# A minibinder on the helix and strand face of a CinA domain

The target was a CinA C-terminal domain-containing protein from a Flavobacteriales bacterium. The binder covered a surface where a helix runs beside a strand, with aromatic side chains exposed in the middle and charged ones around the rim.

Target sequence: MHLLHNLLLKHSSTLAVAESFTSGLLSSKISSVSGSSSYFKGGLVVYQNSIKSDVLSVPMSIIMEKTEVSYEVAKEMAVNTLNKFNSDYSISTTGYAGPNGGNKNCPIGTFFIAVACRRESVSKKFFFKGNRSEITNYAVEQAILFLFNYIKNKK

Starting binder, 69 residues: SRVKDRQRAWLLRRYGEDAVELFNLHLQSLAEAGLDSLPMEEQARNFLRDNRDDLSEEEIEAVVAEVAQ

Folding the sequences together gives this model.
Amino acid sequence: MHLLHNLLLKHSSTLAVAESFTSGLLSSKISSVSGSSSYFKGGLVVYQNSIKSDVLSVPMSIIMEKTEVSYEVAKEMAVNTLNKFNSDYSISTTGYAGPNGGNKNCPIGTFFIAVACRRESVSKKFFFKGNRSEITNYAVEQAILFLFNYIKNKK
Amino acid sequence: SRVKDRQRAWLLRRYGEDAVELFNLHLQSLAEAGLDSLPMEEQARNFLRDNRDDLSEEEIEAVVAEVAQ
Repeated sequence: MHLLHNLLLKHSSTLAVAESFTSGLLSSKISSVSGSSSYFKGGLVVYQNSIKSDVLSVPMSIIMEKTEVSYEVAKEMAVNTLNKFNSDYSISTTGYAGPNGGNKNCPIGTFFIAVACRRESVSKKFFFKGNRSEITNYAVEQAILFLFNYIKNKK
Repeated sequence: SRVKDRQRAWLLRRYGEDAVELFNLHLQSLAEAGLDSLPMEEQARNFLRDNRDDLSEEEIEAVVAEVAQ
């Protein structure tokens, strides 16, 4: 988290997050760094599909077509969070941490992270074989790294 | 460790210094998640699967086998 913290401060950029299965752990990790209030606007836990639709305006049609654990839903969550918080960047997380859930194409341990800025958004698929806590903690750290590399490599 | 050093060497040859830097950050992130006690082969596999979409599962297993020797 220190590298992302320093990069956001250097660029005077703001961040907001939307979490599903990570259940506030991403927000907690970000806010654990002293001085994070200068860039961290806040976040939402949109745990149920109806809340993704009602609070974040993720179209229920996309959720029904692609499921909530998809490139498309992760991207919609990130874009709509960026706009809702008026932040420079956003991160979203959605996935199957288990012990229940998953499907043939997205078994337990599958998750998506999306990042967005005003000009674009990108979504990435991840997999980690582990228990619920291990999958969740891995996802939090990968979300932080994904945004860090996205900003670092942006022109 | 020997496995990590070999993976760094393999990444350096194939992808350059930026890939090695990303690998080192990934190892630090595993420690932050409490996952740095996983078998070295599993740590190597997870990095390649999540960060090299140009590699098939077969190619990933071949690299893991090479660096774990």

The target's strand presented K124, F126, F127 and F128, and its helix ran from E134 through Y138 and Q142 to K152. The binder's second helix lay along that helix, its following loop covered F128, and its third helix met the strand.

All structures and binding effects described here were predicted, and none was measured. Each trial altered the parent, meaning the best design up to that point.

## The loop and the charged rim

Trial 1 combined L35F and L38H, and the predicted verdict was a greatly impaired binder. Both leucines sat in the binder's loop against target F128, with L35 also reaching E134 and Y138. The variant could not be placed reliably on the target, so its contacts were unknown. A rigid phenyl ring and a polar imidazole may have fitted this greasy patch less well than the leucines.

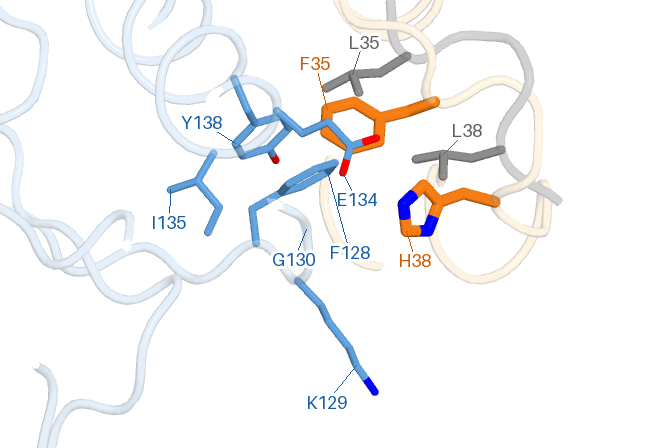
L35F and L38H near target F128, E134 and Y138, with old side chains gray, new ones orange and target residues blue. Only one of the repeated predictions is pictured each time, with dashes for its possible hydrogen bonds; a bond that most other predictions lack is treated as absent in the text.

In trial 2, the verdict on E21R with L22A was sharply reduced binding in the model. In the binder's second helix, E21 had formed a salt bridge with target K152, while L22 only grazed N149. No dependable complex emerged. Arginine would have turned an attraction into a repulsion, although the smaller side chain at 22 could also have contributed.

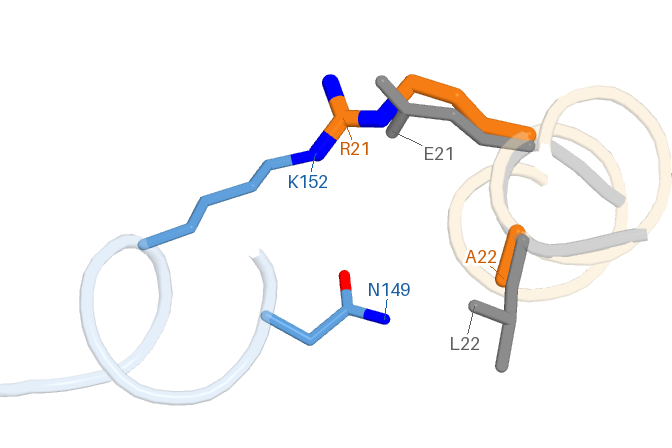
E21R and L22A near target N149 and K152, with the variant overlaid on the parent's pose.

## The strand edge and the surroundings of Y138

With N46L and N51D in trial 3, the predicted interaction suffered. Both sites were in the binder's third helix, where N46 rested against target F128 and N51 brushed K124. Leucine beside a phenylalanine and aspartate beside a lysine looked chemically reasonable, yet the variant's position was uncertain, and the old contacts did not explain the loss.

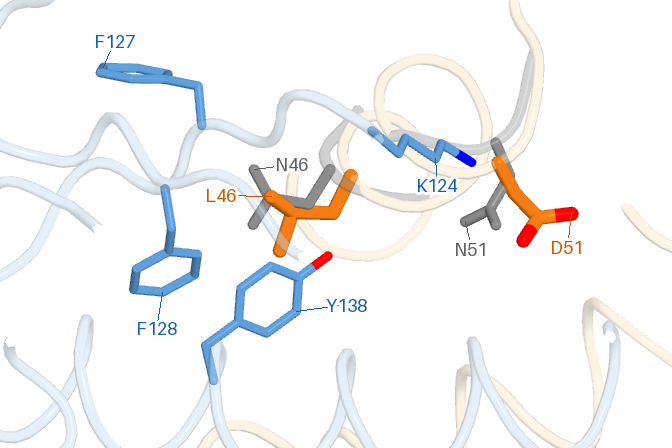
N46L and N51D near target K124, F127, F128 and Y138.

Trial 4 introduced H26P and D50E, giving a much poorer binder by prediction. Binder H26 had leaned on target Y138. D50 had touched F126 and Y138, hydrogen bonded to Y138 and the F127 backbone, and used its own backbone to bond with K124. The variant had no trustworthy placement. Proline could have distorted the second helix, and the longer glutamate could have overshot its partners.

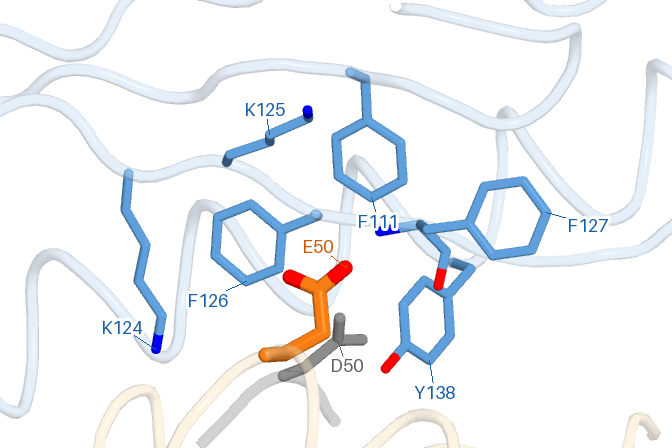
D50E near target K124, F126, F127 and Y138, with the variant overlaid on the parent's pose.

The computed verdict on H26F with L35Y, trial 5, was far weaker binding. Both original binder residues had touched target Y138, and L35 also lay against F128 and E134. The binding arrangement was left unresolved. As in trial 1, a ring at 35 accompanied a large loss, which suggested limited room there, but neither trial tested it alone.

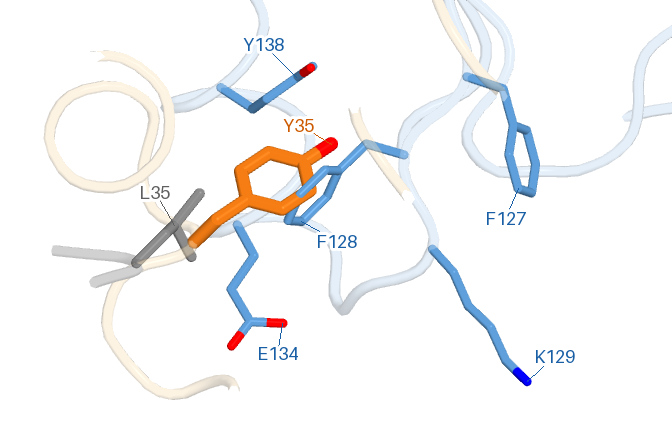
L35Y near target F128, E134 and Y138, with the variant overlaid on the parent's pose.

In trial 6, the modelled interaction benefited from A19G and R49M. Position 19, in the binder's second helix, had no lasting target contact as either residue. In the third helix, M49 lay against target F127 just as R49 had. Methionine offered the ring a flexible nonpolar chain without a charge, a plausible advantage, though its effect could not be separated from the glycine's. Both changes were carried forward.

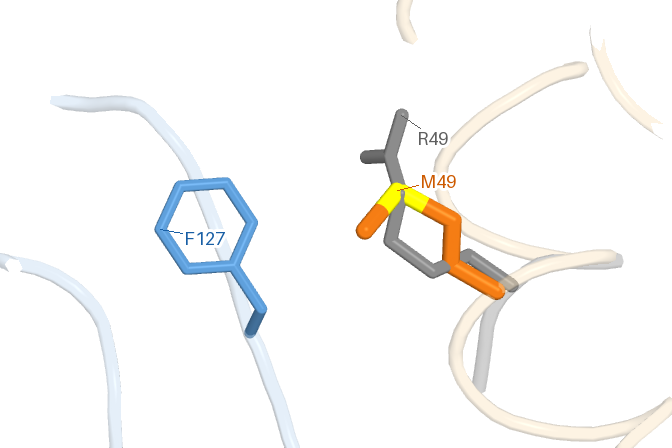
R49M beside target F127.

Trial 7 paired L38F with D50S, and the predicted result was a severely impaired binder. Binder L38 had covered target F128, and D50 had bonded to Y138 and the F127 backbone. No convincing pose was found. Serine may have been too short to bridge helix and strand, while phenylalanine may have crowded the loop.

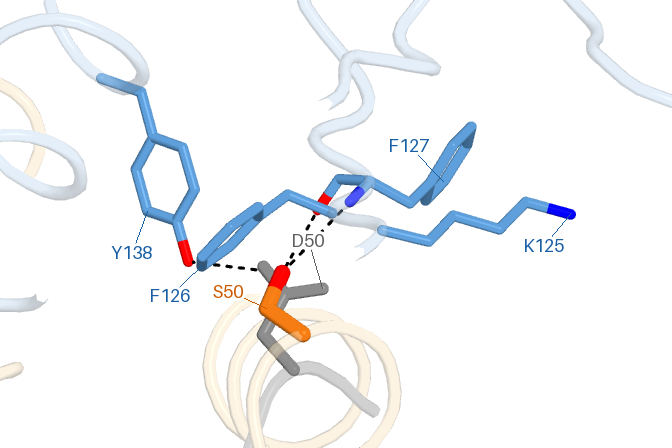
D50S near target F126, F127 and Y138.

For A33Q with N46Q in trial 8, the verdict was a steep fall in predicted binding. Binder A33, in the second helix, had sat against target N137. In this parent, N46 touched F128 and Y138 and also hydrogen bonded to Y138 and the F127 backbone. The variant's docking was uncertain. Both changes lengthened side chains at close contacts, so either might have pushed the surfaces apart.

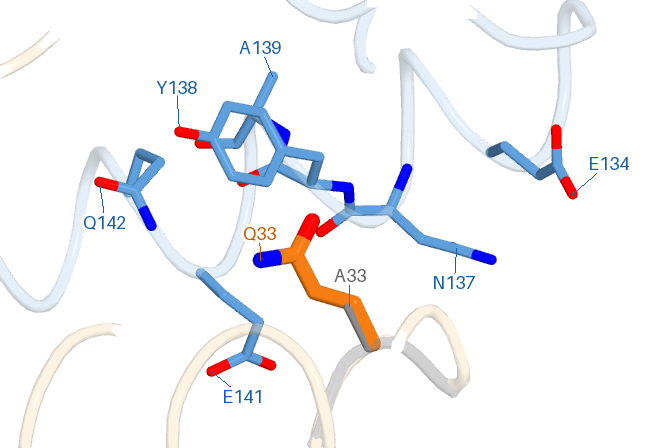
A33Q near target N137, Y138 and E141, with the variant overlaid on the parent's pose.

The computed interaction suffered heavily with L30I and D50E in trial 9. L30, in the binder's second helix, had pressed against target Y138, which D50 also bonded. Again the variant could not be positioned with confidence. Isoleucine branches closer to the backbone than leucine and may have met the ring less well. Glutamate at 50 had now appeared in two large losses, always with another change.

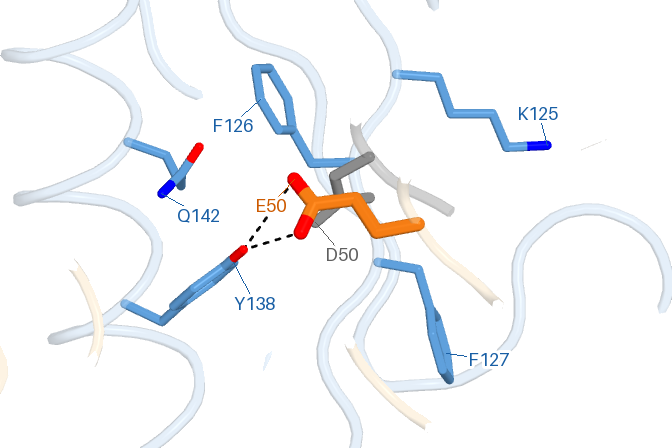
D50E near target F126, F127 and Y138.

Trial 10, A33S with L38H, yielded a binder predicted to be far worse. The original residues had contacted target N137 and F128, respectively, and no reliable replacement contacts were obtained. Both changes put polar groups where nonpolar ones had met the target, perhaps incurring the cost of shedding water without gaining a hydrogen bond.

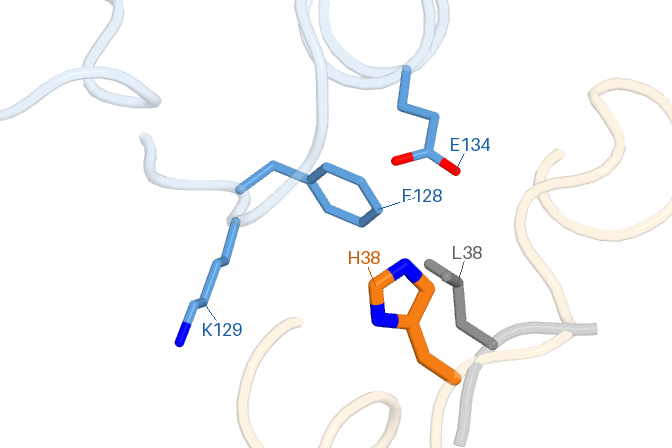
L38H near target F128, K129 and E134.

The verdict on H26F with D50N in trial 11 was greatly reduced binding, as modelled. Binder H26 and D50 had both engaged target Y138, and the variant found no settled placement. Phenylalanine kept a ring at 26 but gave up histidine's polar nitrogens, while asparagine kept the size of aspartate without its charge. This trial alone could not tell which mattered.

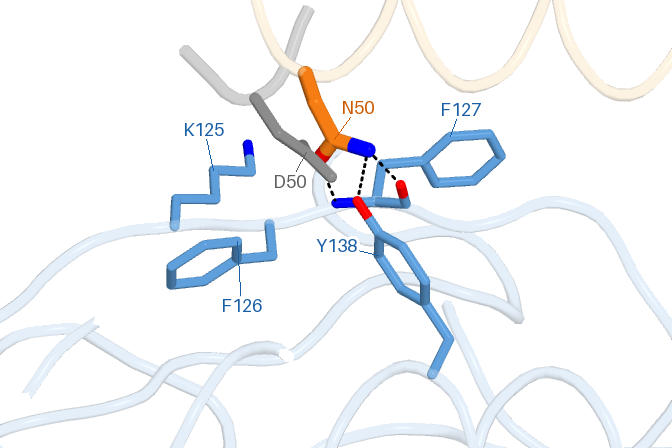
D50N near target F126, F127 and Y138.

In trial 12, the predicted interaction benefited greatly from L22M and D50N. Binder M22 made no steady contact, losing the leucine's faint touch on target N149. N50 kept the aspartate's contact with F126 and its hydrogen bonds to K124, Y138 and the F127 backbone. Elsewhere, binder A33 gained contact with E141, and N51 formed a hydrogen bond to K124.

A neutral amide may have been easier to bury among the aromatic rings, but methionine could have shared in the gain. Since D50N was acceptable here, suspicion for trial 11 shifted toward H26F. Both L22M and D50N entered the parent.

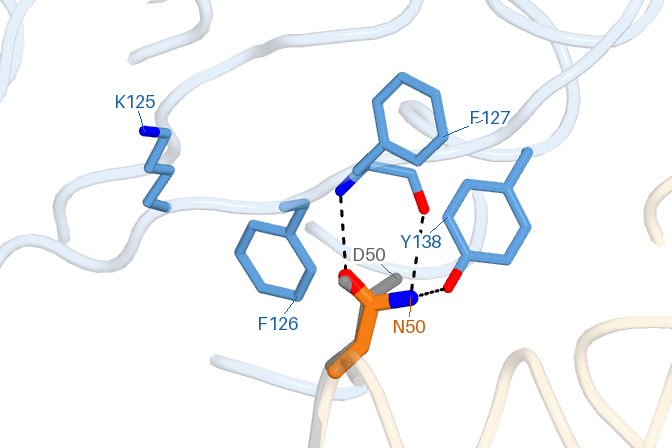
D50N, paired here with L22M, near target F126, F127 and Y138.

## The first helix and the interface margins

Trial 13 made D5E and W10F, and the computed verdict was a much weaker binder. Both positions were in the binder's first helix and had no persistent target contact before or after. The contacts therefore offered no explanation, though shrinking the tryptophan might have disturbed the binder's own fold.

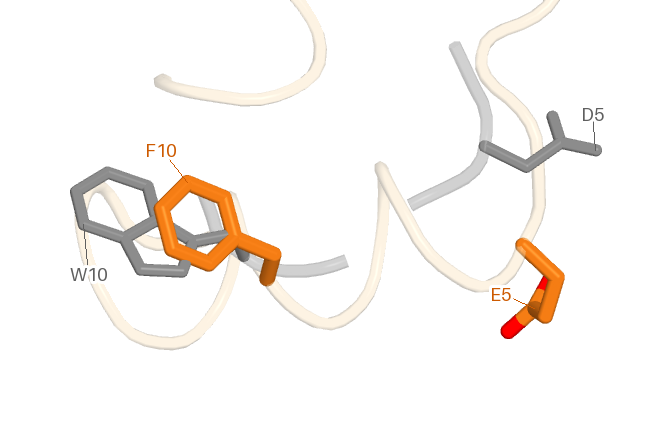
D5E and W10F, with the parent overlaid on the variant's pose and no target residue near enough to draw.

For A33K with L38W in trial 14, the verdict was a large drop in expected binding. Binder A33 had fitted against target N137 and E141, and L38 against F128. The resulting complex was too uncertain to interpret. Lysine might have paired with E141, but both replacements added considerable bulk, and either may have exceeded the available space.

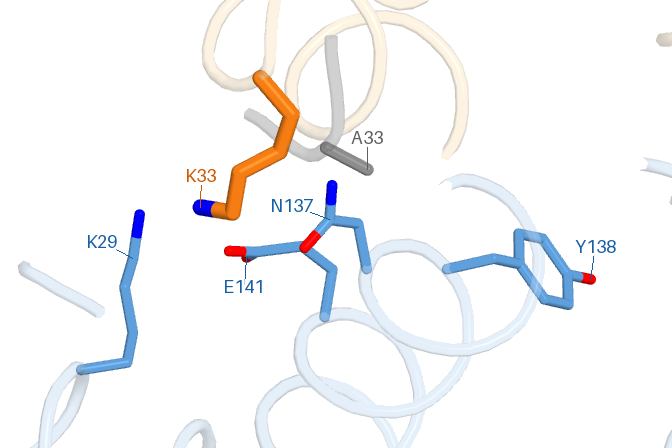
A33K near target K29, N137 and E141, with the variant overlaid on the parent's pose.

## The end of the third helix

The modelled interaction suffered with W10F and N51Q in trial 15. Binder position 10 remained out of contact, while the longer Q51 hydrogen bonded to target Q142 in place of K124. H26 exchanged its close packing with Y138 for a hydrogen bond, A33 lost E141, and N46 lost its bond to the F127 backbone. W10F was common to this loss and that of trial 13, making it a suspect.

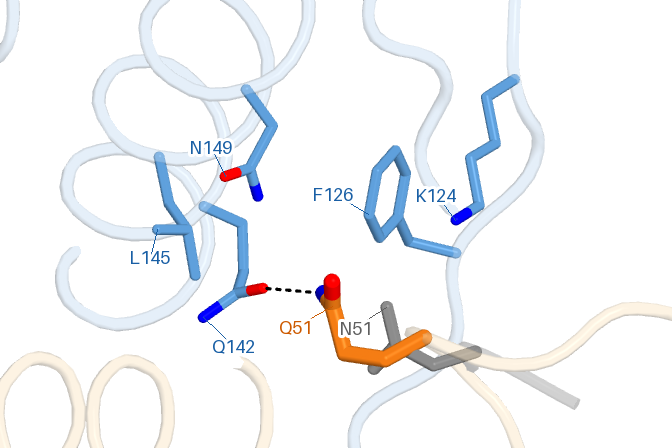
N51Q near target K124, F126 and Q142.

Trial 16 combined N51Q with R52L, and the predicted verdict was an improved binder. Q51 again switched from target K124 to Q142, while position 52, in the following loop, had no steady contact as either residue. Binder H26 gained a hydrogen bond to Y138 and kept its packing, N50 settled against Y138, and L25 against F148. N46 lost its contacts with Y138 and its bond to the F127 backbone.

Q51 found the same partner in trials 15 and 16, so that bond alone did not decide the outcome. The difference lay with keeping W10, adding L52, or both. N51Q and R52L were retained.

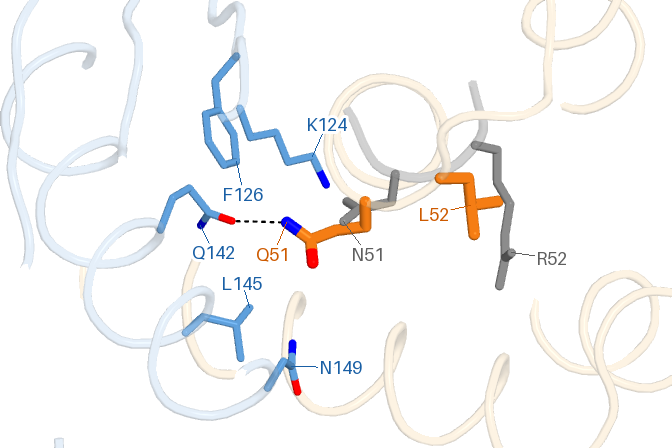
N51Q and R52L, with target K124, F126, Q142, L145 and N149.

## The resulting complex

The best design overall came from trial 16 and carried A19G, L22M, R49M, D50N, N51Q and R52L. It was predicted to bind far better than the starting binder, with a confidently modelled interface.

Final sequence: SRVKDRQRAWLLRRYGEDGVEMFNLHLQSLAEAGLDSLPMEEQARNFLMNQLDDLSEEEIEAVVAEVAQ

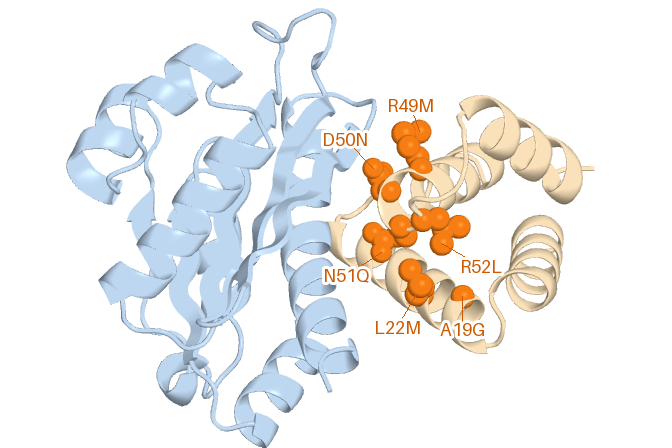
The final complex, with the target pale blue, the binder pale orange and side chains that differ from the start shown as orange spheres.

## What this surface asks of a binder

The predictions favored close coverage of target Y138 and F128. On the binder, that meant leucines at 30, 35 and 38, histidine at 26 to touch and bond with Y138, asparagine at 46 against F128, and a small alanine at 33. Along the strand, they favored methionine at 49 against F127 and asparagine at 50, linking Y138 to the F127 backbone. Around this centre, binder L25 covered L145 and F148, S29 and Q51 bonded to Q142, and E21 and E32 supplied negative charges for K152 and K29.

The predictions disfavored variants with rings at 35 or 38, anything larger than alanine at 33, replacements for H26, L30 or N46, glutamate or serine at 50, a positive charge at 21, or phenylalanine in place of W10. Every change was tested in a pair, so these preferences remain inferences about individual positions. The clearest predicted pattern was to preserve side-chain size and shape around Y138 and F128, with neutral residues facing the aromatic strand.